# Side-chain swaps in a minibinder against an Acetobacter MobA/MobL protein

The binder covers a patch of the target made of an exposed strand, nearby helices and the loops between them, where hydrophobic side chains lie among acidic ones. The target is a MobA/MobL domain-containing protein from Acetobacter, and the sequence used may be just one domain of it. All structures and binding effects here come from computation rather than measurement.

Target: MIVKESRIKTRSGAGALSRHVLHGAKNEAIRVLAGSDWLMRDHMREARREGLTYGLRHIAFNPAQAMSDAQLAEFADHLCQELKADLSHITLIIHQKDGLTHGHLLLPEWQGDHVLSSRFSWMRLEKVARLEELRLGHALVPGRHDKAIANALHKQGYHHEAEQIA

Starting minibinder, 75 residues: DITIEEAIEVAELIYEFLERNPFRANAKMRLLFRLKNGKIIYVRAYVRYDDNDRLYAVVYFDDDGRFYIIIKLRR

Modelled complex:
Amino acid sequence: MIVKESRIKTRSGAGALSRHVLHGAKNEAIRVLAGSDWLMRDHMREARREGLTYGLRHIAFNPAQAMSDAQLAEFADHLCQELKADLSHITLIIHQKDGLTHGHLLLPEWQGDHVLSSRFSWMRLEKVARLEELRLGHALVPGRHDKAIANALHKQGYHHEAEQIA
Amino acid sequence: DITIEEAIEVAELIYEFLERNPFRANAKMRLLFRLKNGKIIYVRAYVRYDDNDRLYAVVYFDDDGRFYIIIKLRR
Repeated sequence: MIVKESRIKTRSGAGALSRHVLHGAKNEAIRVLAGSDWLMRDHMREARREGLTYGLRHIAFNPAQAMSDAQLAEFADHLCQELKADLSHITLIIHQKDGLTHGHLLLPEWQGDHVLSSRFSWMRLEKVARLEELRLGHALVPGRHDKAIANALHKQGYHHEAEQIA
Repeated sequence: DITIEEAIEVAELIYEFLERNPFRANAKMRLLFRLKNGKIIYVRAYVRYDDNDRLYAVVYFDDDGRFYIIIKLRR
């Protein structure tokens, strides 16, 4: 699974992002598993009120193998736990074309009492992706941070998982 | 099936969600809640105003609409 992160500027609003993720390409099947256009726009209004430069965090992911809606929701929960984001305030949109799945997770930068951190977030996202592949029995996708992830998992006591990633 | 204890926990989470997101018009969305035991509850929420301009939500736990709760905000 490949995972990519970007931040959406508050002044840009949610309109272009919403059109991109909710109305996609002509031949894509689109499912909304959580959230809505309404919720994304509300999160941008919250960020504007808080004076934040960025209003939404966008996480795109491409599972290499099929995932059920329950598995997609559990993956989103694991991403939220890693990023200290509230699961109840996500927008999760799934695009499917020709058997390929592209997931879009949108998180408010303002969590009500803190702003999401970007420190080492790409390594942290790769860690969540590798652990999810192991949990699901999917093929591991090699990543730039695999050695660092394996070392972090050893320190956390997850020795079997670390050995499989390394 | 959702237990009574799980439904109470979801009701508390939905109440907090509605207080943070003061909707100005009717809205329809899907929400995910992670319970204390790690279970993820998937709901459909329909947010509306009653005849007294009070915000409330009808929250369905199933696709058939047989299991639901109503959450009314207090100001």

At the start, the binder's first helix faces target L39, E46 and H89, and the following loop reaches target W38. Its first strand runs past target L33, G35 and S88, while its second lies against target L33, E74 and D77. Each design is made from the best one so far, called the reference, and compared with it. Swaps always name binder residues.

## R20->L

R20->L brings a large predicted loss. In the reference, this helix arginine forms a salt bridge with target E46, hydrogen-bonds to H89 and the W110 backbone, and rests against Q111. Leucine offers neither charge nor side-chain hydrogen bonds, which probably explains why the design cannot be placed reliably on the target.

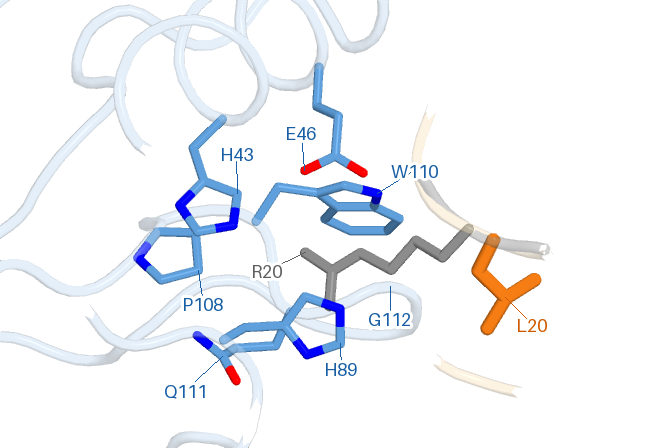
R20->L overlaid on the earlier pose near target E46, H89 and W110, with the old side chain gray, the new one orange and target residues blue. Each close-up shows one of several predicted models, with close polar atoms joined by dashes; the text counts only contacts that most of the models share.

## I40->L

With I40->L, the modelled interaction gets much stronger. This second-strand residue keeps touching target E74 and D77 but trades L87 for A73. Leucine branches farther from the backbone than isoleucine and may fit this helix face better. Elsewhere, binder N21 gains a hydrogen bond to target D42 and binder R20 loses its bond to H89, so the effect may not be purely local. This design becomes the reference.

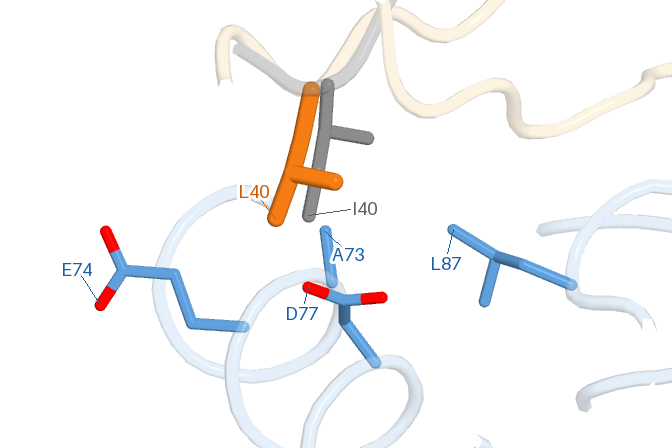
I40->L beside target A73, E74, D77 and L87.

## R34->L + Y42->L

R34->L + Y42->L ranks far worse, and its binding position is uncertain. In the reference, binder R34 pairs with target D77, while binder Y42 lies against L33, D69 and A73 and hydrogen-bonds to the backbone of the last two. Leucines cannot supply those polar links, and either swap could be responsible.

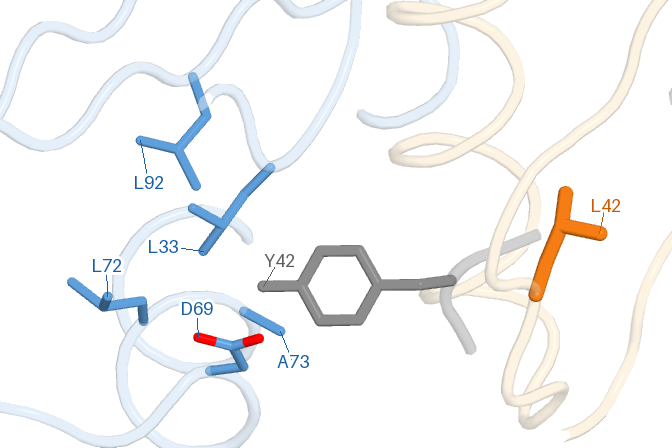
Y42->L overlaid on the earlier pose near target L33, D69 and A73.

## P22->V

The predicted effect of P22->V is negative. The loop proline has no lasting target contact, whereas valine makes a backbone hydrogen bond to target D42. However, binder N21 loses its own bond to D42, and binder R30 loses links to target L33 and D69. Proline may help by holding the loop in shape.

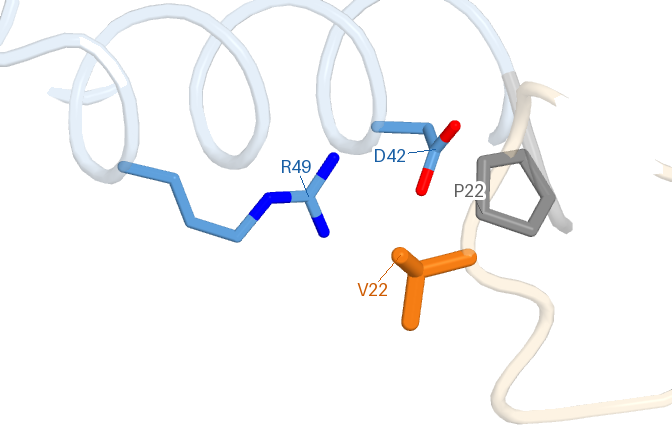
P22->V near target D42 and R49, with the old binder overlaid on the new pose.

## F33->Y

F33->Y makes the modelled interaction weaker. Both rings sit on the first strand against target S88, and the added hydroxyl finds no target partner. Hydrogen bonds from binder R20 to the target Q111 backbone and from binder N21 to D42 disappear, perhaps because the hydroxyl nudges the binder out of position.

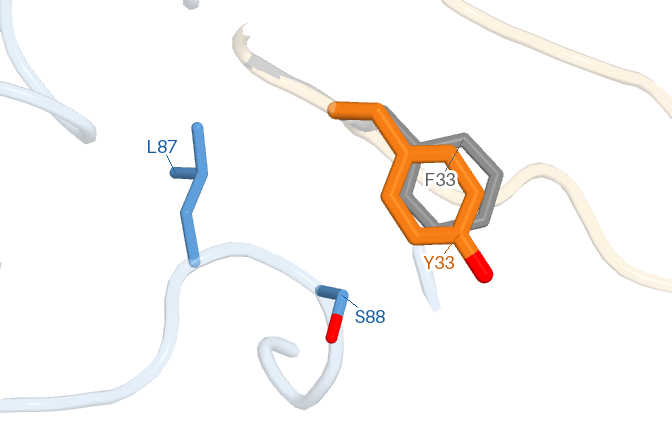
F33->Y beside target L87 and S88.

## F17->Y + R30->H

F17->Y + R30->H gives a large predicted loss, with no dependable bound arrangement. Binder F17 sits against target L39, S88 and H89, where a hydroxyl could be costly to bury. Binder R30 bonds to the target backbone at L33 and G35 and forms a salt bridge with D69, which the shorter, mostly neutral histidine is unlikely to keep. The two effects cannot be separated.

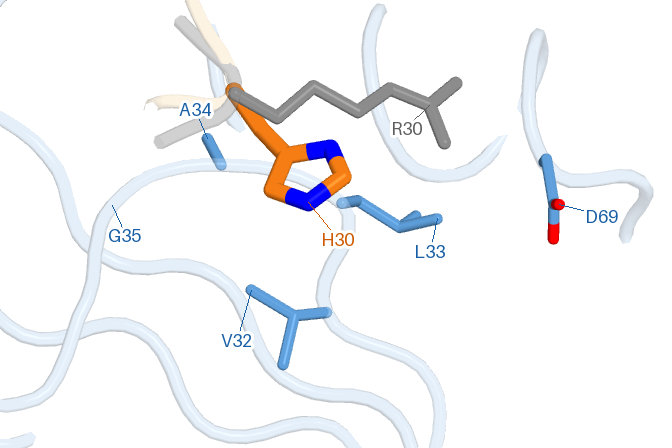
R30->H near target L33, G35 and D69.

## F23->A + R30->F

For F23->A + R30->F, the predicted effect is strongly negative. Alanine in the loop still touches target W38, though with less surface to offer. Phenylalanine at 30 keeps the backbone bond to target G35 and meets V32 and A34, but loses the links to L33 and D69. Binder Y42 also lets go of D69. Thinner packing on W38 or an awkward ring beside the target strand could each contribute.

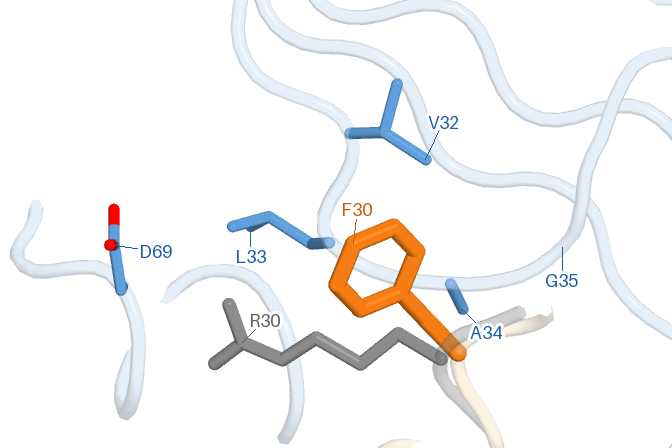
R30->F near target V32, A34, G35 and D69.

## F23->P + R34->K

F23->P + R34->K yields a predicted gain. Proline keeps the contact with target W38 and may stiffen the loop. Lysine preserves the salt bridge to target D77 and also packs against it. Binder F17 now reaches W38, while binder R30 loses its salt bridge to D69, suggesting that this bridge is dispensable. Neither swap can take sole credit, and both enter the reference.

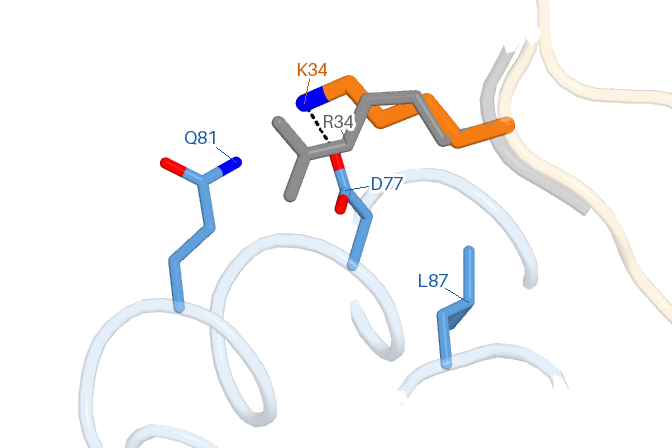
R34->K near target D77, Q81 and L87.

## L32->Q + Y42->V

The modelled interaction gets much weaker with L32->Q + Y42->V, and no reliable placement emerges. Glutamine brings a polar amide to where binder L32 meets the nonpolar target residues A73 and L87. Valine lacks the reach and hydroxyl that binder Y42 uses at target D69 and A73. Both designs replacing Y42 fare badly, but each carries a second swap.

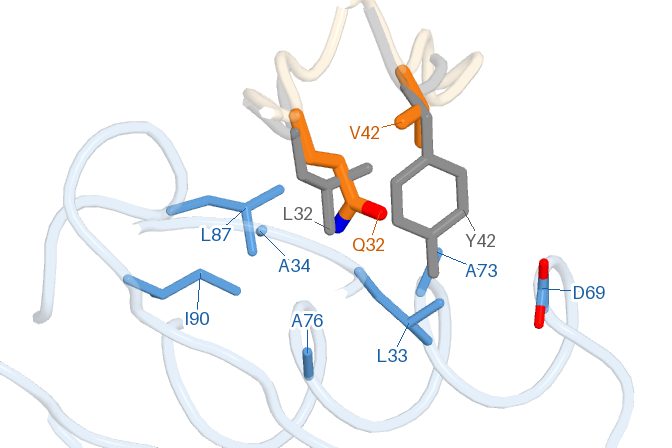
L32->Q + Y42->V overlaid on the earlier pose near target L33, D69, A73 and L87.

## R20->V + K34->N

R20->V + K34->N ranks far worse, leaving the bound position unresolved. The swaps remove the positive charges that pair with target E46 and D77, and valine cannot replace arginine's bond to the W110 backbone. Given the result for R20->L, the swap at 20 might be enough, so the cost of asparagine remains unknown.

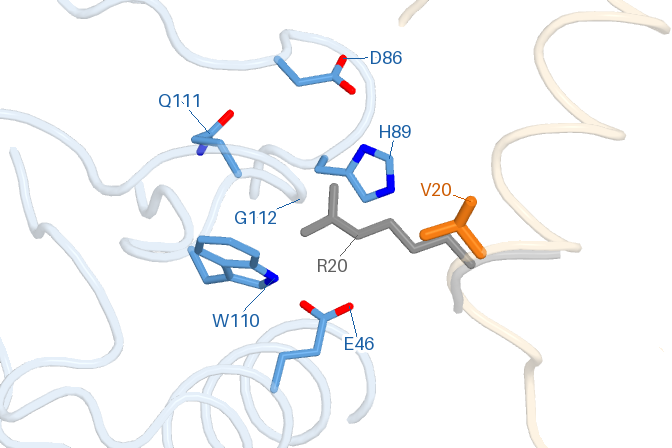
R20->V overlaid on the earlier pose near target E46, H89 and W110.

## R24->P

R24->P ranks about level with the reference. The loop arginine lies near target R45, a like charge, whereas proline touches W38. Removing a repulsion and adding a contact sound useful, but the contacts do not explain why no gain follows. R24 stays.

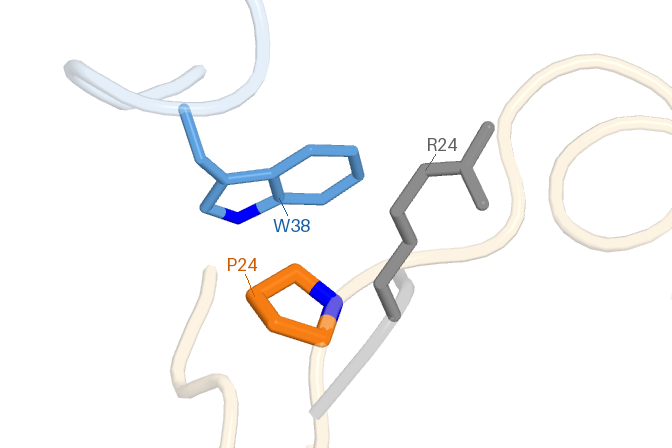
R24->P beside target W38.

## M29->F

The predicted effect of M29->F is neutral. Either side chain at this first-strand position leans on target W38. Binder R30 gains contact with target A34, while binder F17 loses W38 and binder N21 loses L39 and E46. These shifts may offset one another, and methionine is kept.

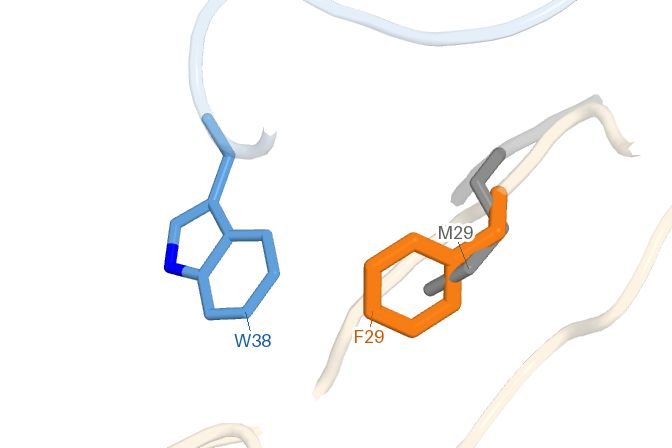
M29->F beside target W38.

## A27->V + R30->P

With A27->V + R30->P, the modelled interaction gets stronger. Valine maintains the contact with target W38 and offers more nonpolar surface. Proline lies along target V32, L33 and A34, where arginine touched only L33. It also keeps the backbone bond to G35, presumably through its carbonyl, since it has no amide hydrogen. Its compact ring may suit this strand better than histidine or phenylalanine, although each came with another swap. Both swaps join the reference.

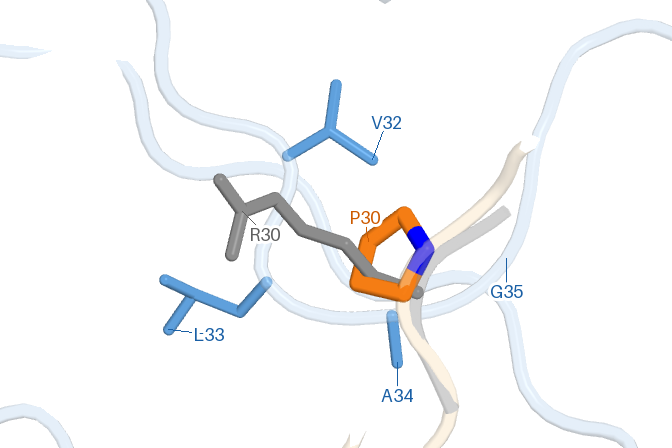
R30->P beside target V32, L33, A34 and G35.

## I8->E + N37->S

I8->E + N37->S leaves the ranking essentially unchanged. Position 8 is in the first helix and 37 is in a loop, and neither has a persistent target contact before or after, which fits the result. The swaps are not kept.

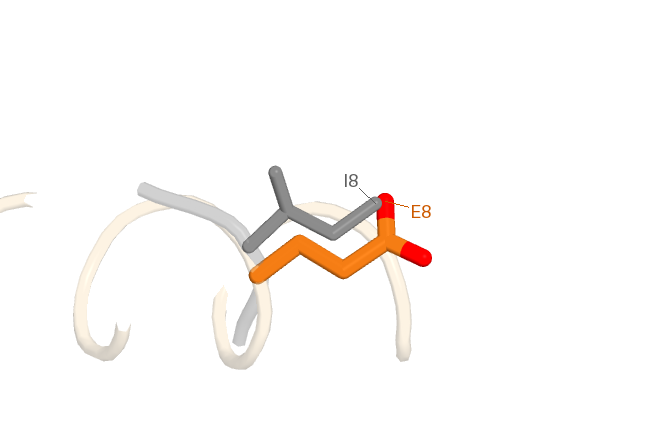
I8->E, with no target residue near enough to draw.

## L32->Y + F33->L

A large predicted loss follows L32->Y + F33->L. Tyrosine keeps target A73 but exchanges L87 for L33, while leucine at 33 still meets S88. Binder F17 loses target L39 and S88, and binder R20 leaves H89, though it gains a salt bridge to D42. The altered shapes on the strand may displace the helix, with neither swap singled out.

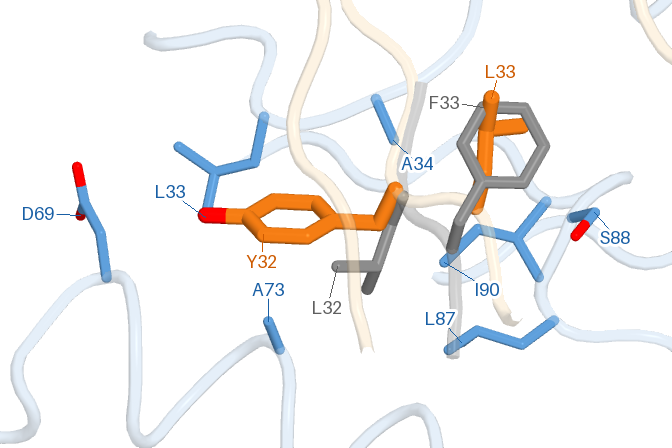
L32->Y + F33->L near target L33, A73, L87 and S88.

## N21->H

N21->H gives no clear predicted gain or loss. The loop asparagine touches target W38 and hydrogen-bonds to D42, E46 and H89. Histidine keeps these except E46 and adds packing against L39. The trade appears even, so asparagine remains.

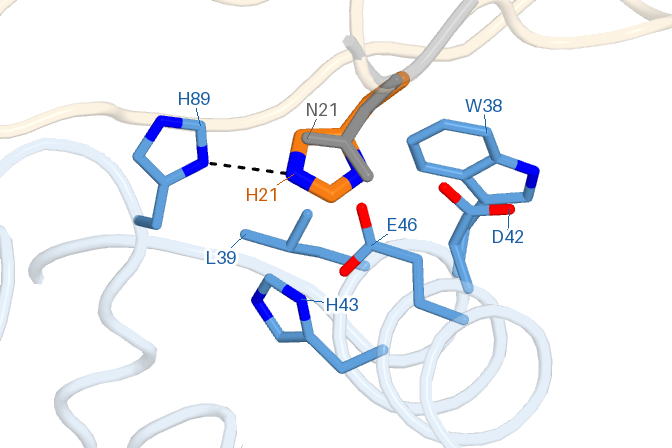
N21->H among target W38, L39, D42, E46 and H89.

## I2->V

I2->V ranks far worse. Neither residue, close to the binder's N-terminus, has a stable target contact. Binder R20 nevertheless loses target H89 and W110, and binder F17 loses S88, while binder K34 gains L87. The contacts do not show how so small a swap causes this, though altered packing within the binder is possible.

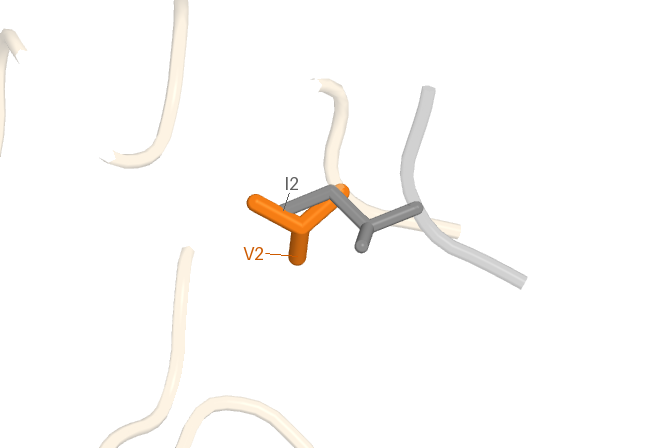
I2->V, with no target residue within drawing range.

## N21->H + G65->L

The modelled interaction is about as strong with N21->H + G65->L as without. Histidine again trades the bond to target E46 for packing on L39. Loop position 65 makes no regular target contact as glycine or leucine, and comparison with N21->H alone suggests it adds little. The reference stands.

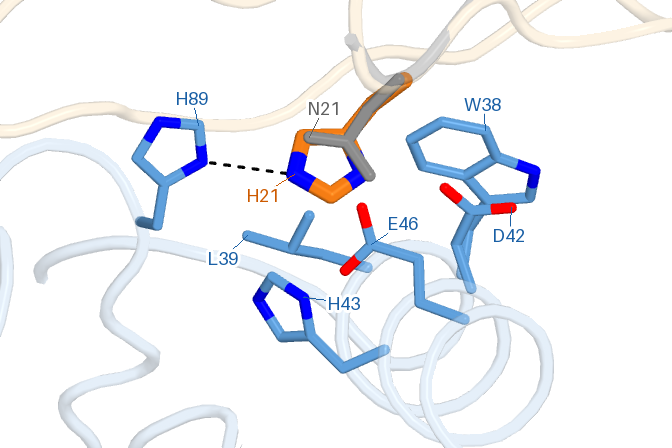
N21->H near target L39, D42, E46 and H89.

## What this target wants from a binder

The best design carries F23->P + A27->V + R30->P + R34->K + I40->L. It ranks far better than the start, and its interface is predicted with confidence.

Final minibinder: DITIEEAIEVAELIYEFLERNPPRANVKMPLLFKLKNGKLIYVRAYVRYDDNDRLYAVVYFDDDGRFYIIIKLRR

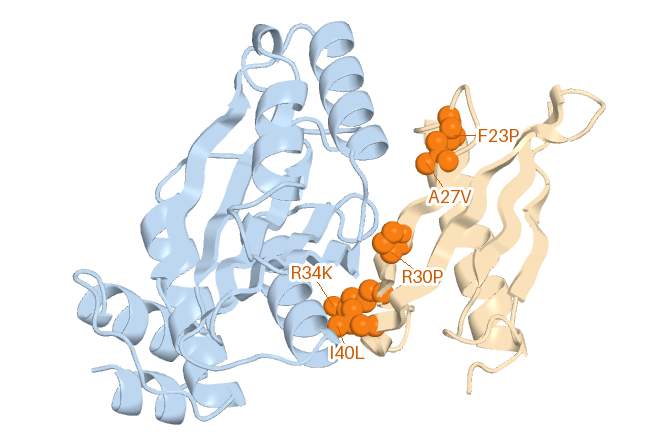
The final complex, with the target pale blue, the binder pale orange and side chains that differ from the start as orange spheres.

The predictions favor a nonpolar center with charged and polar anchors around it. Binder L40, the only gain isolated to one swap, fits against target A73, E74 and D77, and binder L32 covers A73 and L87. Binder F17 and F33 lie beside target S88, while P30 follows the target strand and bonds to G35. Binder P23, V27 and M29 gather on target W38, where further nonpolar swaps at 24 or 29 bring no predicted gain.

For anchors, the predictions favor arginine at binder position 20 facing target E46, H89 and W110, and a positive side chain at 34 facing D77. Asparagine or histidine at 21 can bond to target D42 and H89, and tyrosine at 42 reaches the backbone of D69 and A73. The support for positions 17, 23, 27, 30, 32, 34 and 42 comes only from paired swaps.

The predictions argue against an aliphatic residue at binder position 20, a hydroxyl on the ring at 33, and valine in place of P22 or I2. Those last two residues have no lasting target contact, so distance from the target does not guarantee that a swap is harmless.